Mutating a minibinder against methylmalonyl-CoA epimerase

The target was methylmalonyl-CoA epimerase, modelled with this sequence: MIKKVHHIAVVVKDLDEALQLYDNLFGAKPSKIETLPEQGVKAALLPMAEGGEIELLEPIDPQGGVAKFLESKGEGIHHVCLETDNVDQELCTLADKGVQLIDKQGRPGLAGKVGFVHPKSTKGVLFELAQKV

The starting design was a minibinder of 94 residues: SERIRAVMIEVARRINRMMDEGKSSQEVFDAVAAYAREALKGEDVEIEAELEEDEEDPDYSVYVFTVRSDEGIYRLAVIRGYSIFSNSNGSINR

Every structure and binding outcome here was predicted on a computer, and none was measured.

Let's begin with the site. The target offered a hydrophobic and aromatic surface made of F69, H78, I102, F116 and L126, which the binder met with Y82 and I84 from its fourth strand. The binder's helix ran past the target's more polar E38, D61, Q63 and K68. A binder loop carrying Y60 lay against the target's H118 and K120, while the third and fourth strands reached the target's D103 and R107. Each mutant was made from the best design so far and compared with it.

The first mutant, E52D in the binder's first strand, ranked about level with the start. Glutamate had formed a salt bridge with target K104, whereas aspartate, one carbon shorter, only grazed target Q100. Binder D54 also stopped resting against target K120. Those contacts seemed dispensable, but nothing was gained, and E52 stayed.

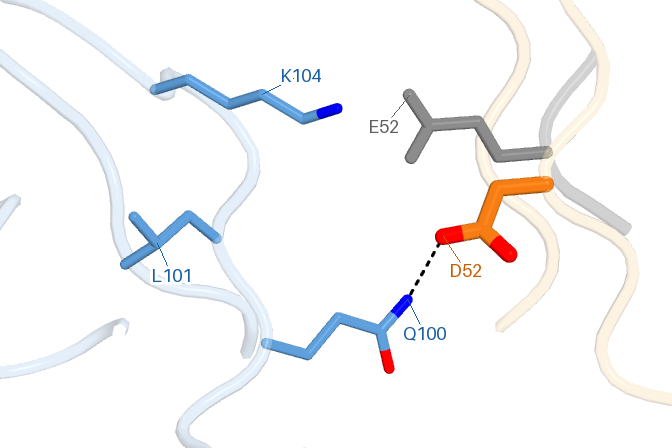
E52D near target Q100, L101 and K104, with the old side chain gray, the new one orange and the target's residues blue. Throughout, dashed lines are the polar contacts of just the one model drawn; the text follows the consensus of the predictions, so the two can differ.

D20G in the helix, together with S83L in the fourth strand, gave a poorer predicted binder. D20 had leaned on target K68 and formed a salt bridge with it, though close to the like-charged target E71, and S83 had just brushed target G65. The mutant could not be placed reliably on the target. A lost charge pair, a helix loosened by glycine or the bulk of leucine could each have been responsible.

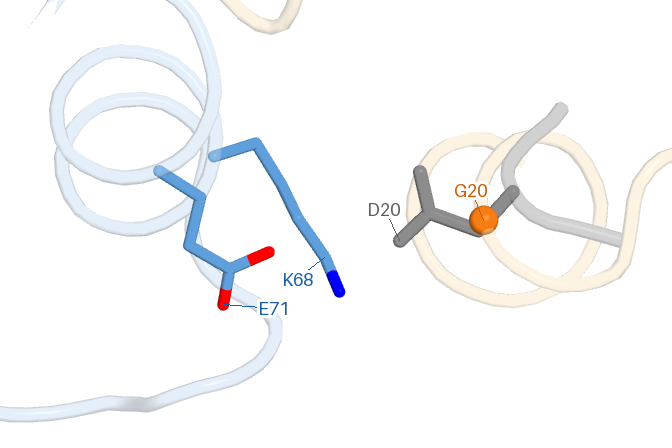
D20G beside target K68 and E71.

With the loop mutation Y60K, predicted affinity fell. Tyrosine had lain against target H118 and K120, with a backbone hydrogen bond to H118. Lysine left the binding arrangement uncertain. It removed a broad ring and brought a positive charge near K120, and either might have hurt.

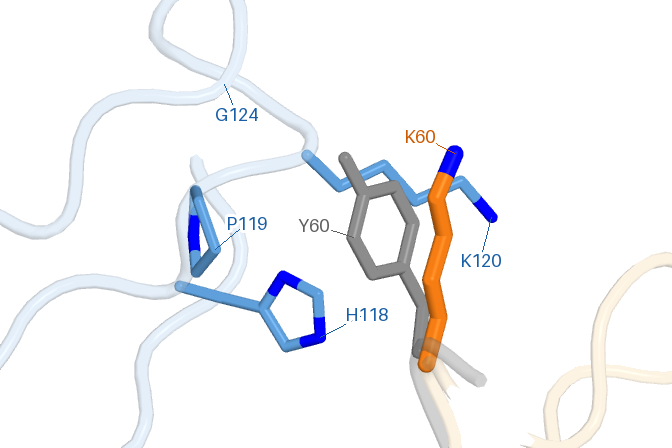
Y60K with target H118, P119, K120 and G124.

The mutant combining the strand mutations E52P and S83Y scored below the start. E52 had paired with target K104 and S83 had sat at the edge of target G65, but no dependable complex emerged for comparison. Since E52D had shed the salt bridge harmlessly, likelier causes were proline disrupting the strand or a large side chain crowding position 83.

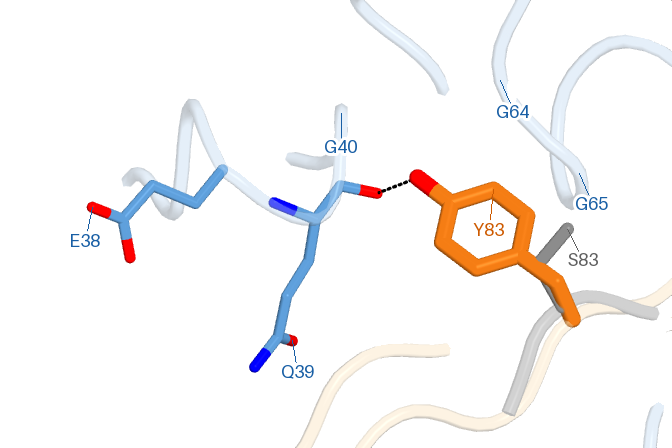
S83Y near target E38, Q39, G64 and G65.

R75T, in the third strand, left predicted affinity essentially unchanged. Arginine had hydrogen-bonded to the backbone of target I102 and paired with target D103, while sitting near the positive target R107. Threonine instead rested against R107. Elsewhere, binder S86 gained a hydrogen bond to the backbone of target P108, and binder R94 a salt bridge to target E55. Gains and losses may have cancelled, and R75 was kept.

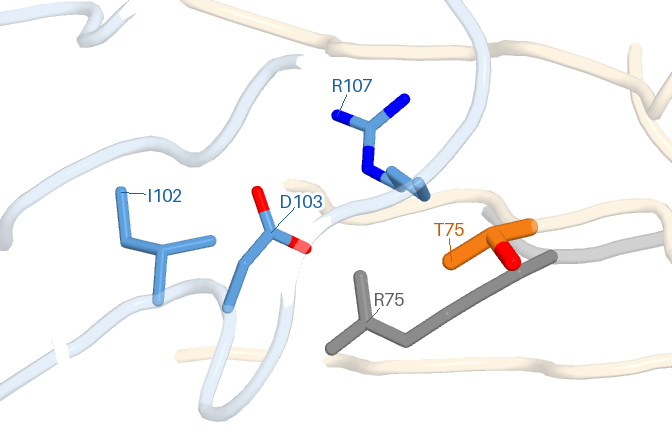
R75T with target I102, D103 and R107.

Back in the loop, the predicted effect of Y60R was negative. Tyrosine's fit against target H118 and K120 gave way to a complex too uncertain to read. Arginine's flat tip can stack somewhat like a ring, but here it apparently could not stand in for one.

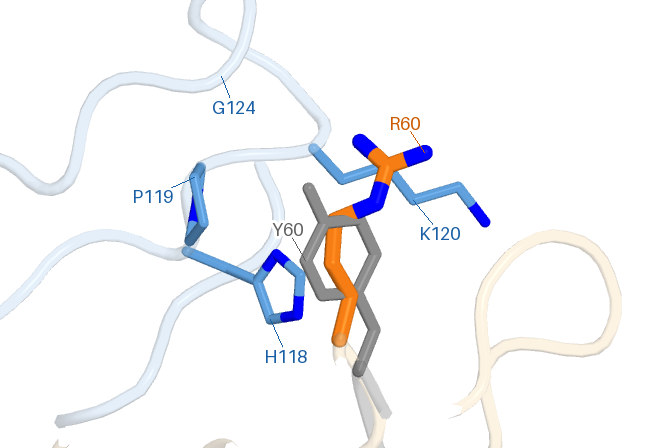
Y60R beside target H118, P119, K120 and G124.

M18L in the helix and R68K in the second strand together made a better predicted binder. Neither binder position held a steady contact with the target, before or after. Elsewhere, binder R17 gained a backbone hydrogen bond to target Q63, and binder Y82 a hydrogen bond to target K73. A small adjustment within the binder might explain this, though neither mutation could be credited alone. Both were carried forward.

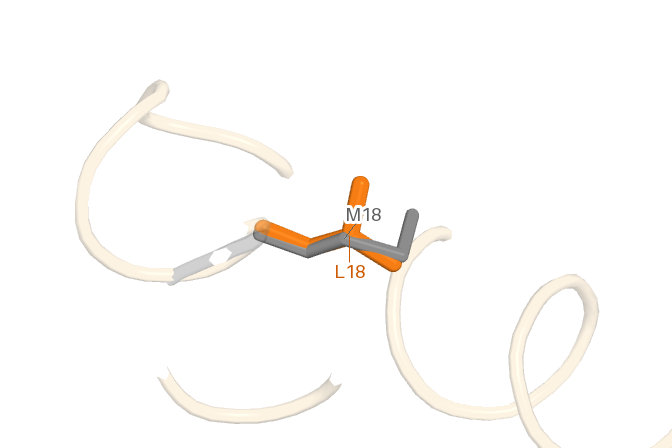
M18L, with no target residue close enough to be drawn.

When I84M and F85E were made together in the fourth strand, predicted affinity fell. I84 had nestled against target I102 and F116, and F85 had lightly touched target E38 and R107. Neither replacement kept a steady contact, and the bond from binder R17 to target Q63 disappeared. The strand seemed to have lost its hydrophobic footing, through either mutation or both.

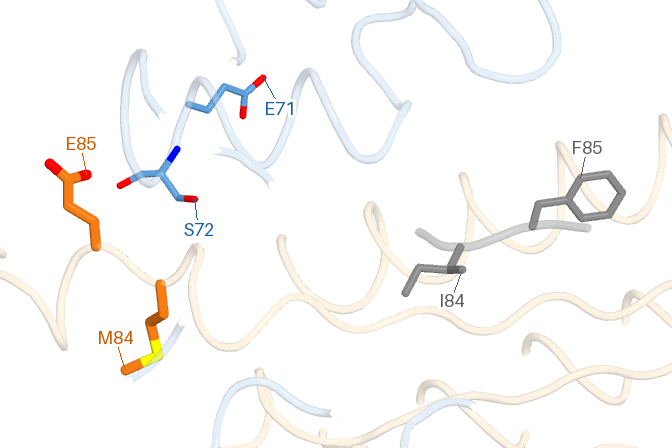
I84M and F85E, with the old binder laid onto the new pose and target E71 and S72 drawn.

Y82L, on the same strand, ranked lower than the best design so far. Tyrosine had fitted against target F69, H78 and L126 while hydrogen-bonding to target K73. With leucine, the binder found no convincing position. Hydrophobicity alone was apparently insufficient without the ring's reach or its hydroxyl.

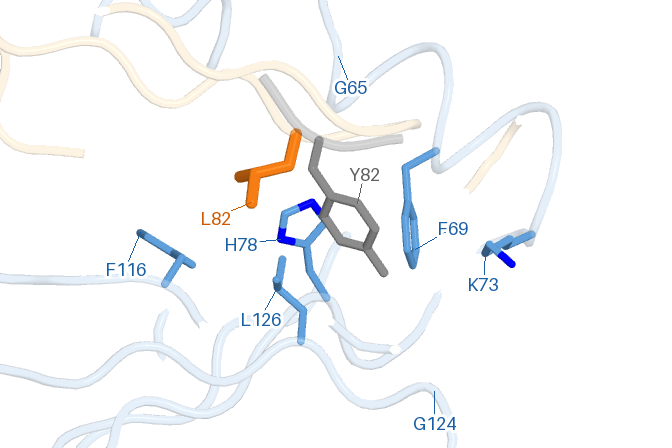
Y82L among target F69, K73, H78, F116 and L126.

F85A gave a poorer predicted binder. Phenylalanine had made only glancing contact with target E38 and R107, yet trimming it to alanine left the whole complex in doubt. Those contacts hardly explained the result. Perhaps the ring supported the binder's own fold.

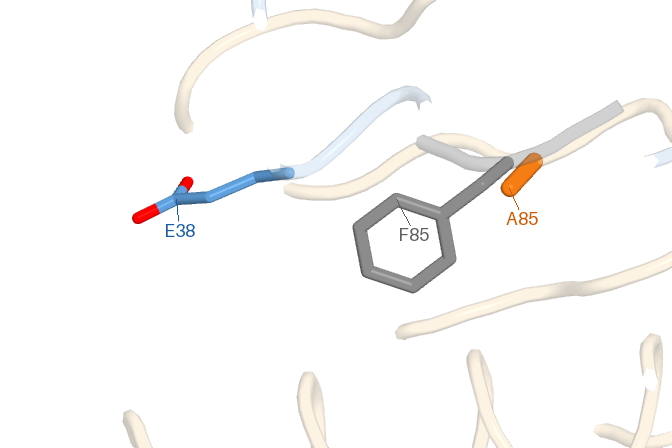
F85A near target E38.

In the helix, R13G had a negative predicted effect. Arginine had formed a salt bridge with target D61 and lain along target Q63, which glycine scarcely reached. Binder Y82 gained contact with target K73, but binder N16 and R17 lost their hydrogen bonds to Q63, and binder R5 its salt bridge to target E38. The spread of losses suggested that the helix's hold had loosened along its length.

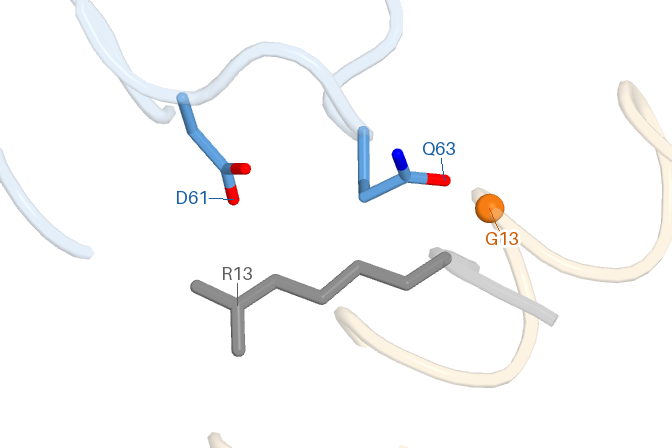
R13G with target D61 and Q63.

G81L, in the loop just before the fourth strand, scored below the best design so far. Glycine had made a backbone hydrogen bond to target H78, and the leucine mutant had no trustworthy placement. Glycine fits tight spaces and allows backbone angles that other residues resist, and this turn may have needed either property.

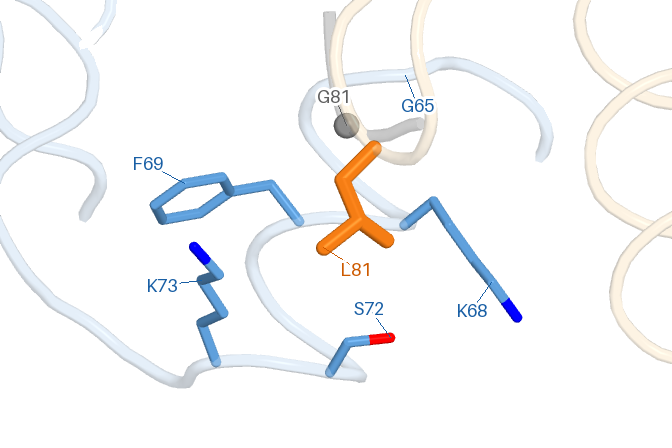
G81L near target G65, K68, F69, S72 and K73.

With G81Q at the same position, predicted affinity fell. Glutamine settled against target K68 and F69, but the backbone bond to target H78 was gone. That a polar and a hydrophobic side chain both did worse pointed to the value of glycine's backbone geometry.

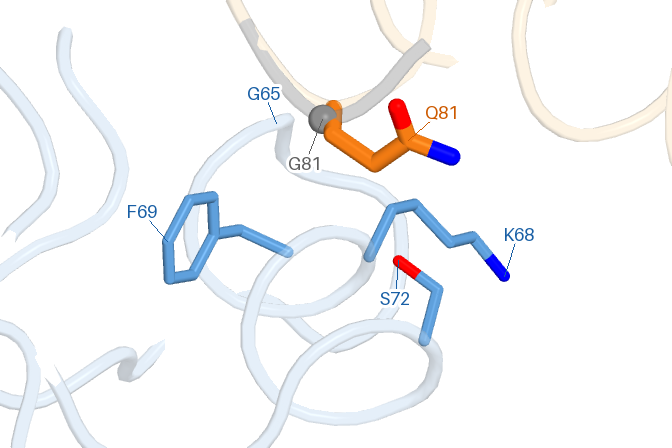
G81Q near target G65, K68, F69 and S72.

The helix mutant N16L ranked lower. Asparagine had touched target K68 and hydrogen-bonded to the backbone of target Q63. Leucine lay against target G64 and K68, but its side chain could not make that bond. Binder R17 also lost its bond to Q63, and binder I84 its contact with target I102. The exposed target backbone here seemed to prefer a polar partner.

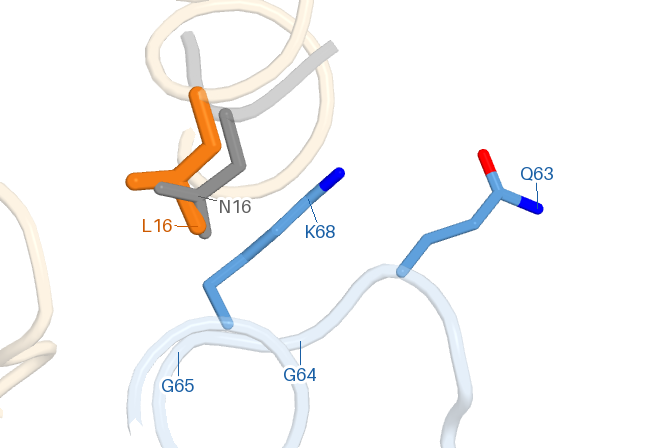
N16L with target Q63, G64, G65 and K68.

A77V, in the third strand, was a far poorer predicted binder. Alanine had only just reached target I102, and with valine no reliable complex was found. Valine usually suits a strand, so the likelier trouble was a lack of room for its two extra methyl groups.

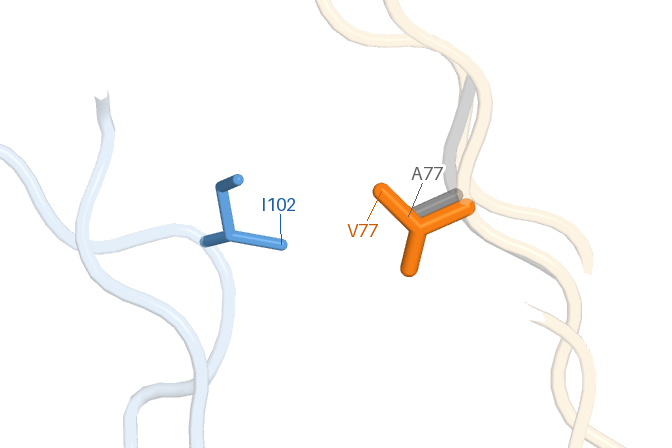
A77V beside target I102.

G72E, in a binder loop, was a far better predicted binder. Neither glycine nor glutamate held a steady contact with the target, so the contacts did not explain the gain. A less flexible loop or a more negative overall charge might have helped. The mutation joined M18L and R68K in the best design so far.

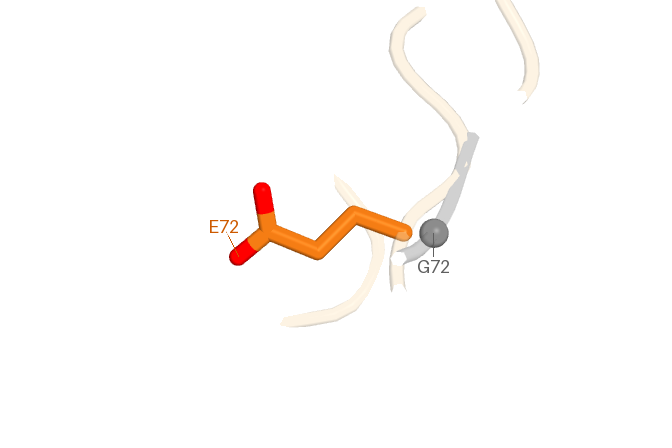
G72E, with no target residue near enough to be shown.

With R75F in the third strand and S88L in a loop, predicted affinity fell sharply. Phenylalanine rested on target R107, giving up arginine's bonds to target I102 and D103. Leucine lay against target R107 and P108, where serine had merely skimmed P108. Binder R17 lost its bond to target Q63. Since R75T had surrendered the same arginine bonds without cost, the added hydrophobic bulk was a plausible cause, though at which position remained unknown.

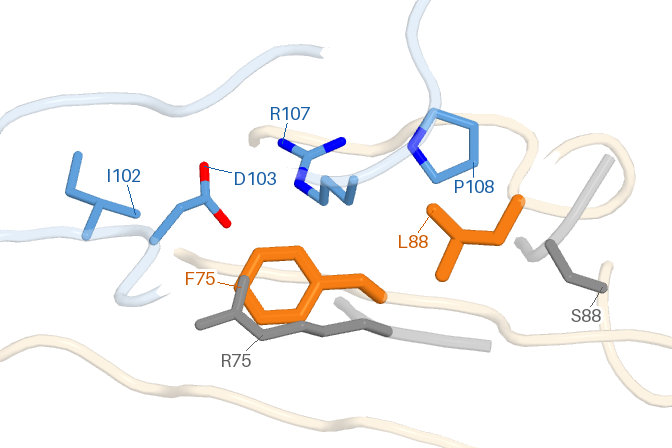
R75F and S88L with target I102, D103, R107 and P108.

V64H, in the second strand, scored above the best design so far. Valine had made no lasting contact with the target, while the longer histidine reached target I102. Binder R75 let go of target I102 and D103 and made a backbone hydrogen bond to target R107. Better coverage of I102 may have supplied the gain, and the mutation was kept.

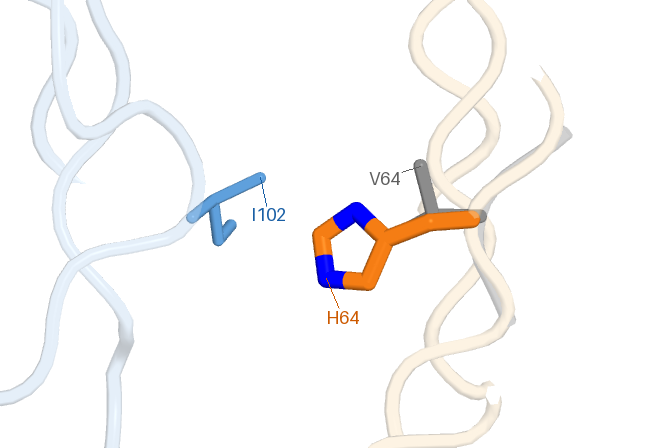
V64H beside target I102.

Y60D in the loop, paired with F85E in the fourth strand, ranked lower. Aspartate preserved the backbone bond and contact with target H118 but lost tyrosine's contact with target K120, despite its complementary charge. Glutamate grazed target R107 as phenylalanine had, and binder I84 gained contact with target L126. Removing either aromatic ring could have caused the drop.

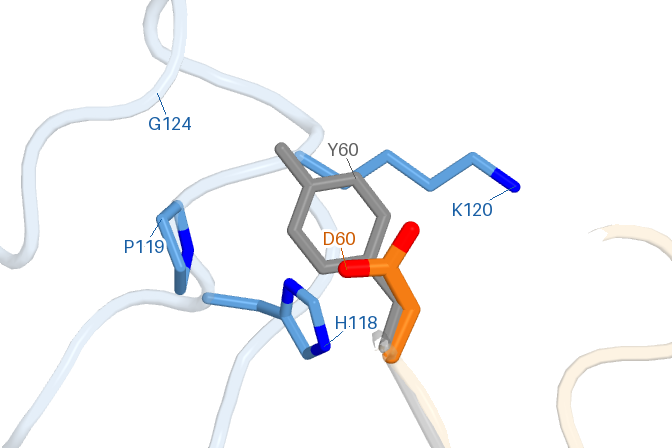
Y60D with target H118, P119, K120 and G124.

The best design overall therefore carried M18L, V64H, R68K and G72E. It ranked far higher than the start, and its interface was predicted with confidence.

Its sequence was: SERIRAVMIEVARRINRLMDEGKSSQEVFDAVAAYAREALKGEDVEIEAELEEDEEDPDYSVYHFTVKSDEEIYRLAVIRGYSIFSNSNGSINR

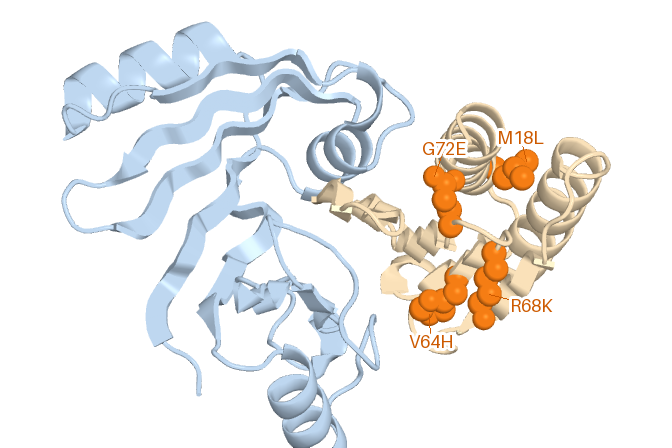
The whole final complex, with the target pale blue, the binder pale orange and the side chains that differ from the start as orange spheres.

So what did this target want from a binder? At the centre, the predictions favored the binder's aromatic Y82 against target F69, H78 and L126, and its hydrophobic I84 against target I102 and F116, with binder I79 and H64 also covering I102. They favored small residues nearby, namely glycine at binder position 81, with its backbone bond to target H78, and alanine at 77. Aromatic rings were preferred at binder position 60, against target H118 and K120, and at 85, despite little direct contact.

Along the helix, the predictions favored polar partners, with binder R13 pairing with target D61 and binder N16 bonding to the backbone of target Q63. Binder R5 and D20 kept salt bridges to target E38 and K68, though neither was mutated alone. Away from the interface, the favored binder had glutamate at 72, and leucine at 18 together with lysine at 68, for reasons the contacts left open.

The salt bridges from binder positions 52 and 75 appeared optional. The changes to avoid, as far as these predictions went, were glycine at the helix's contact positions, a hydrophobic replacement for N16, extra bulk at 77 or 81, and loss of the rings at 60, 82 or 85. Large hydrophobic residues at 75, 83 and 88 were also suspect, but were seen only alongside another mutation.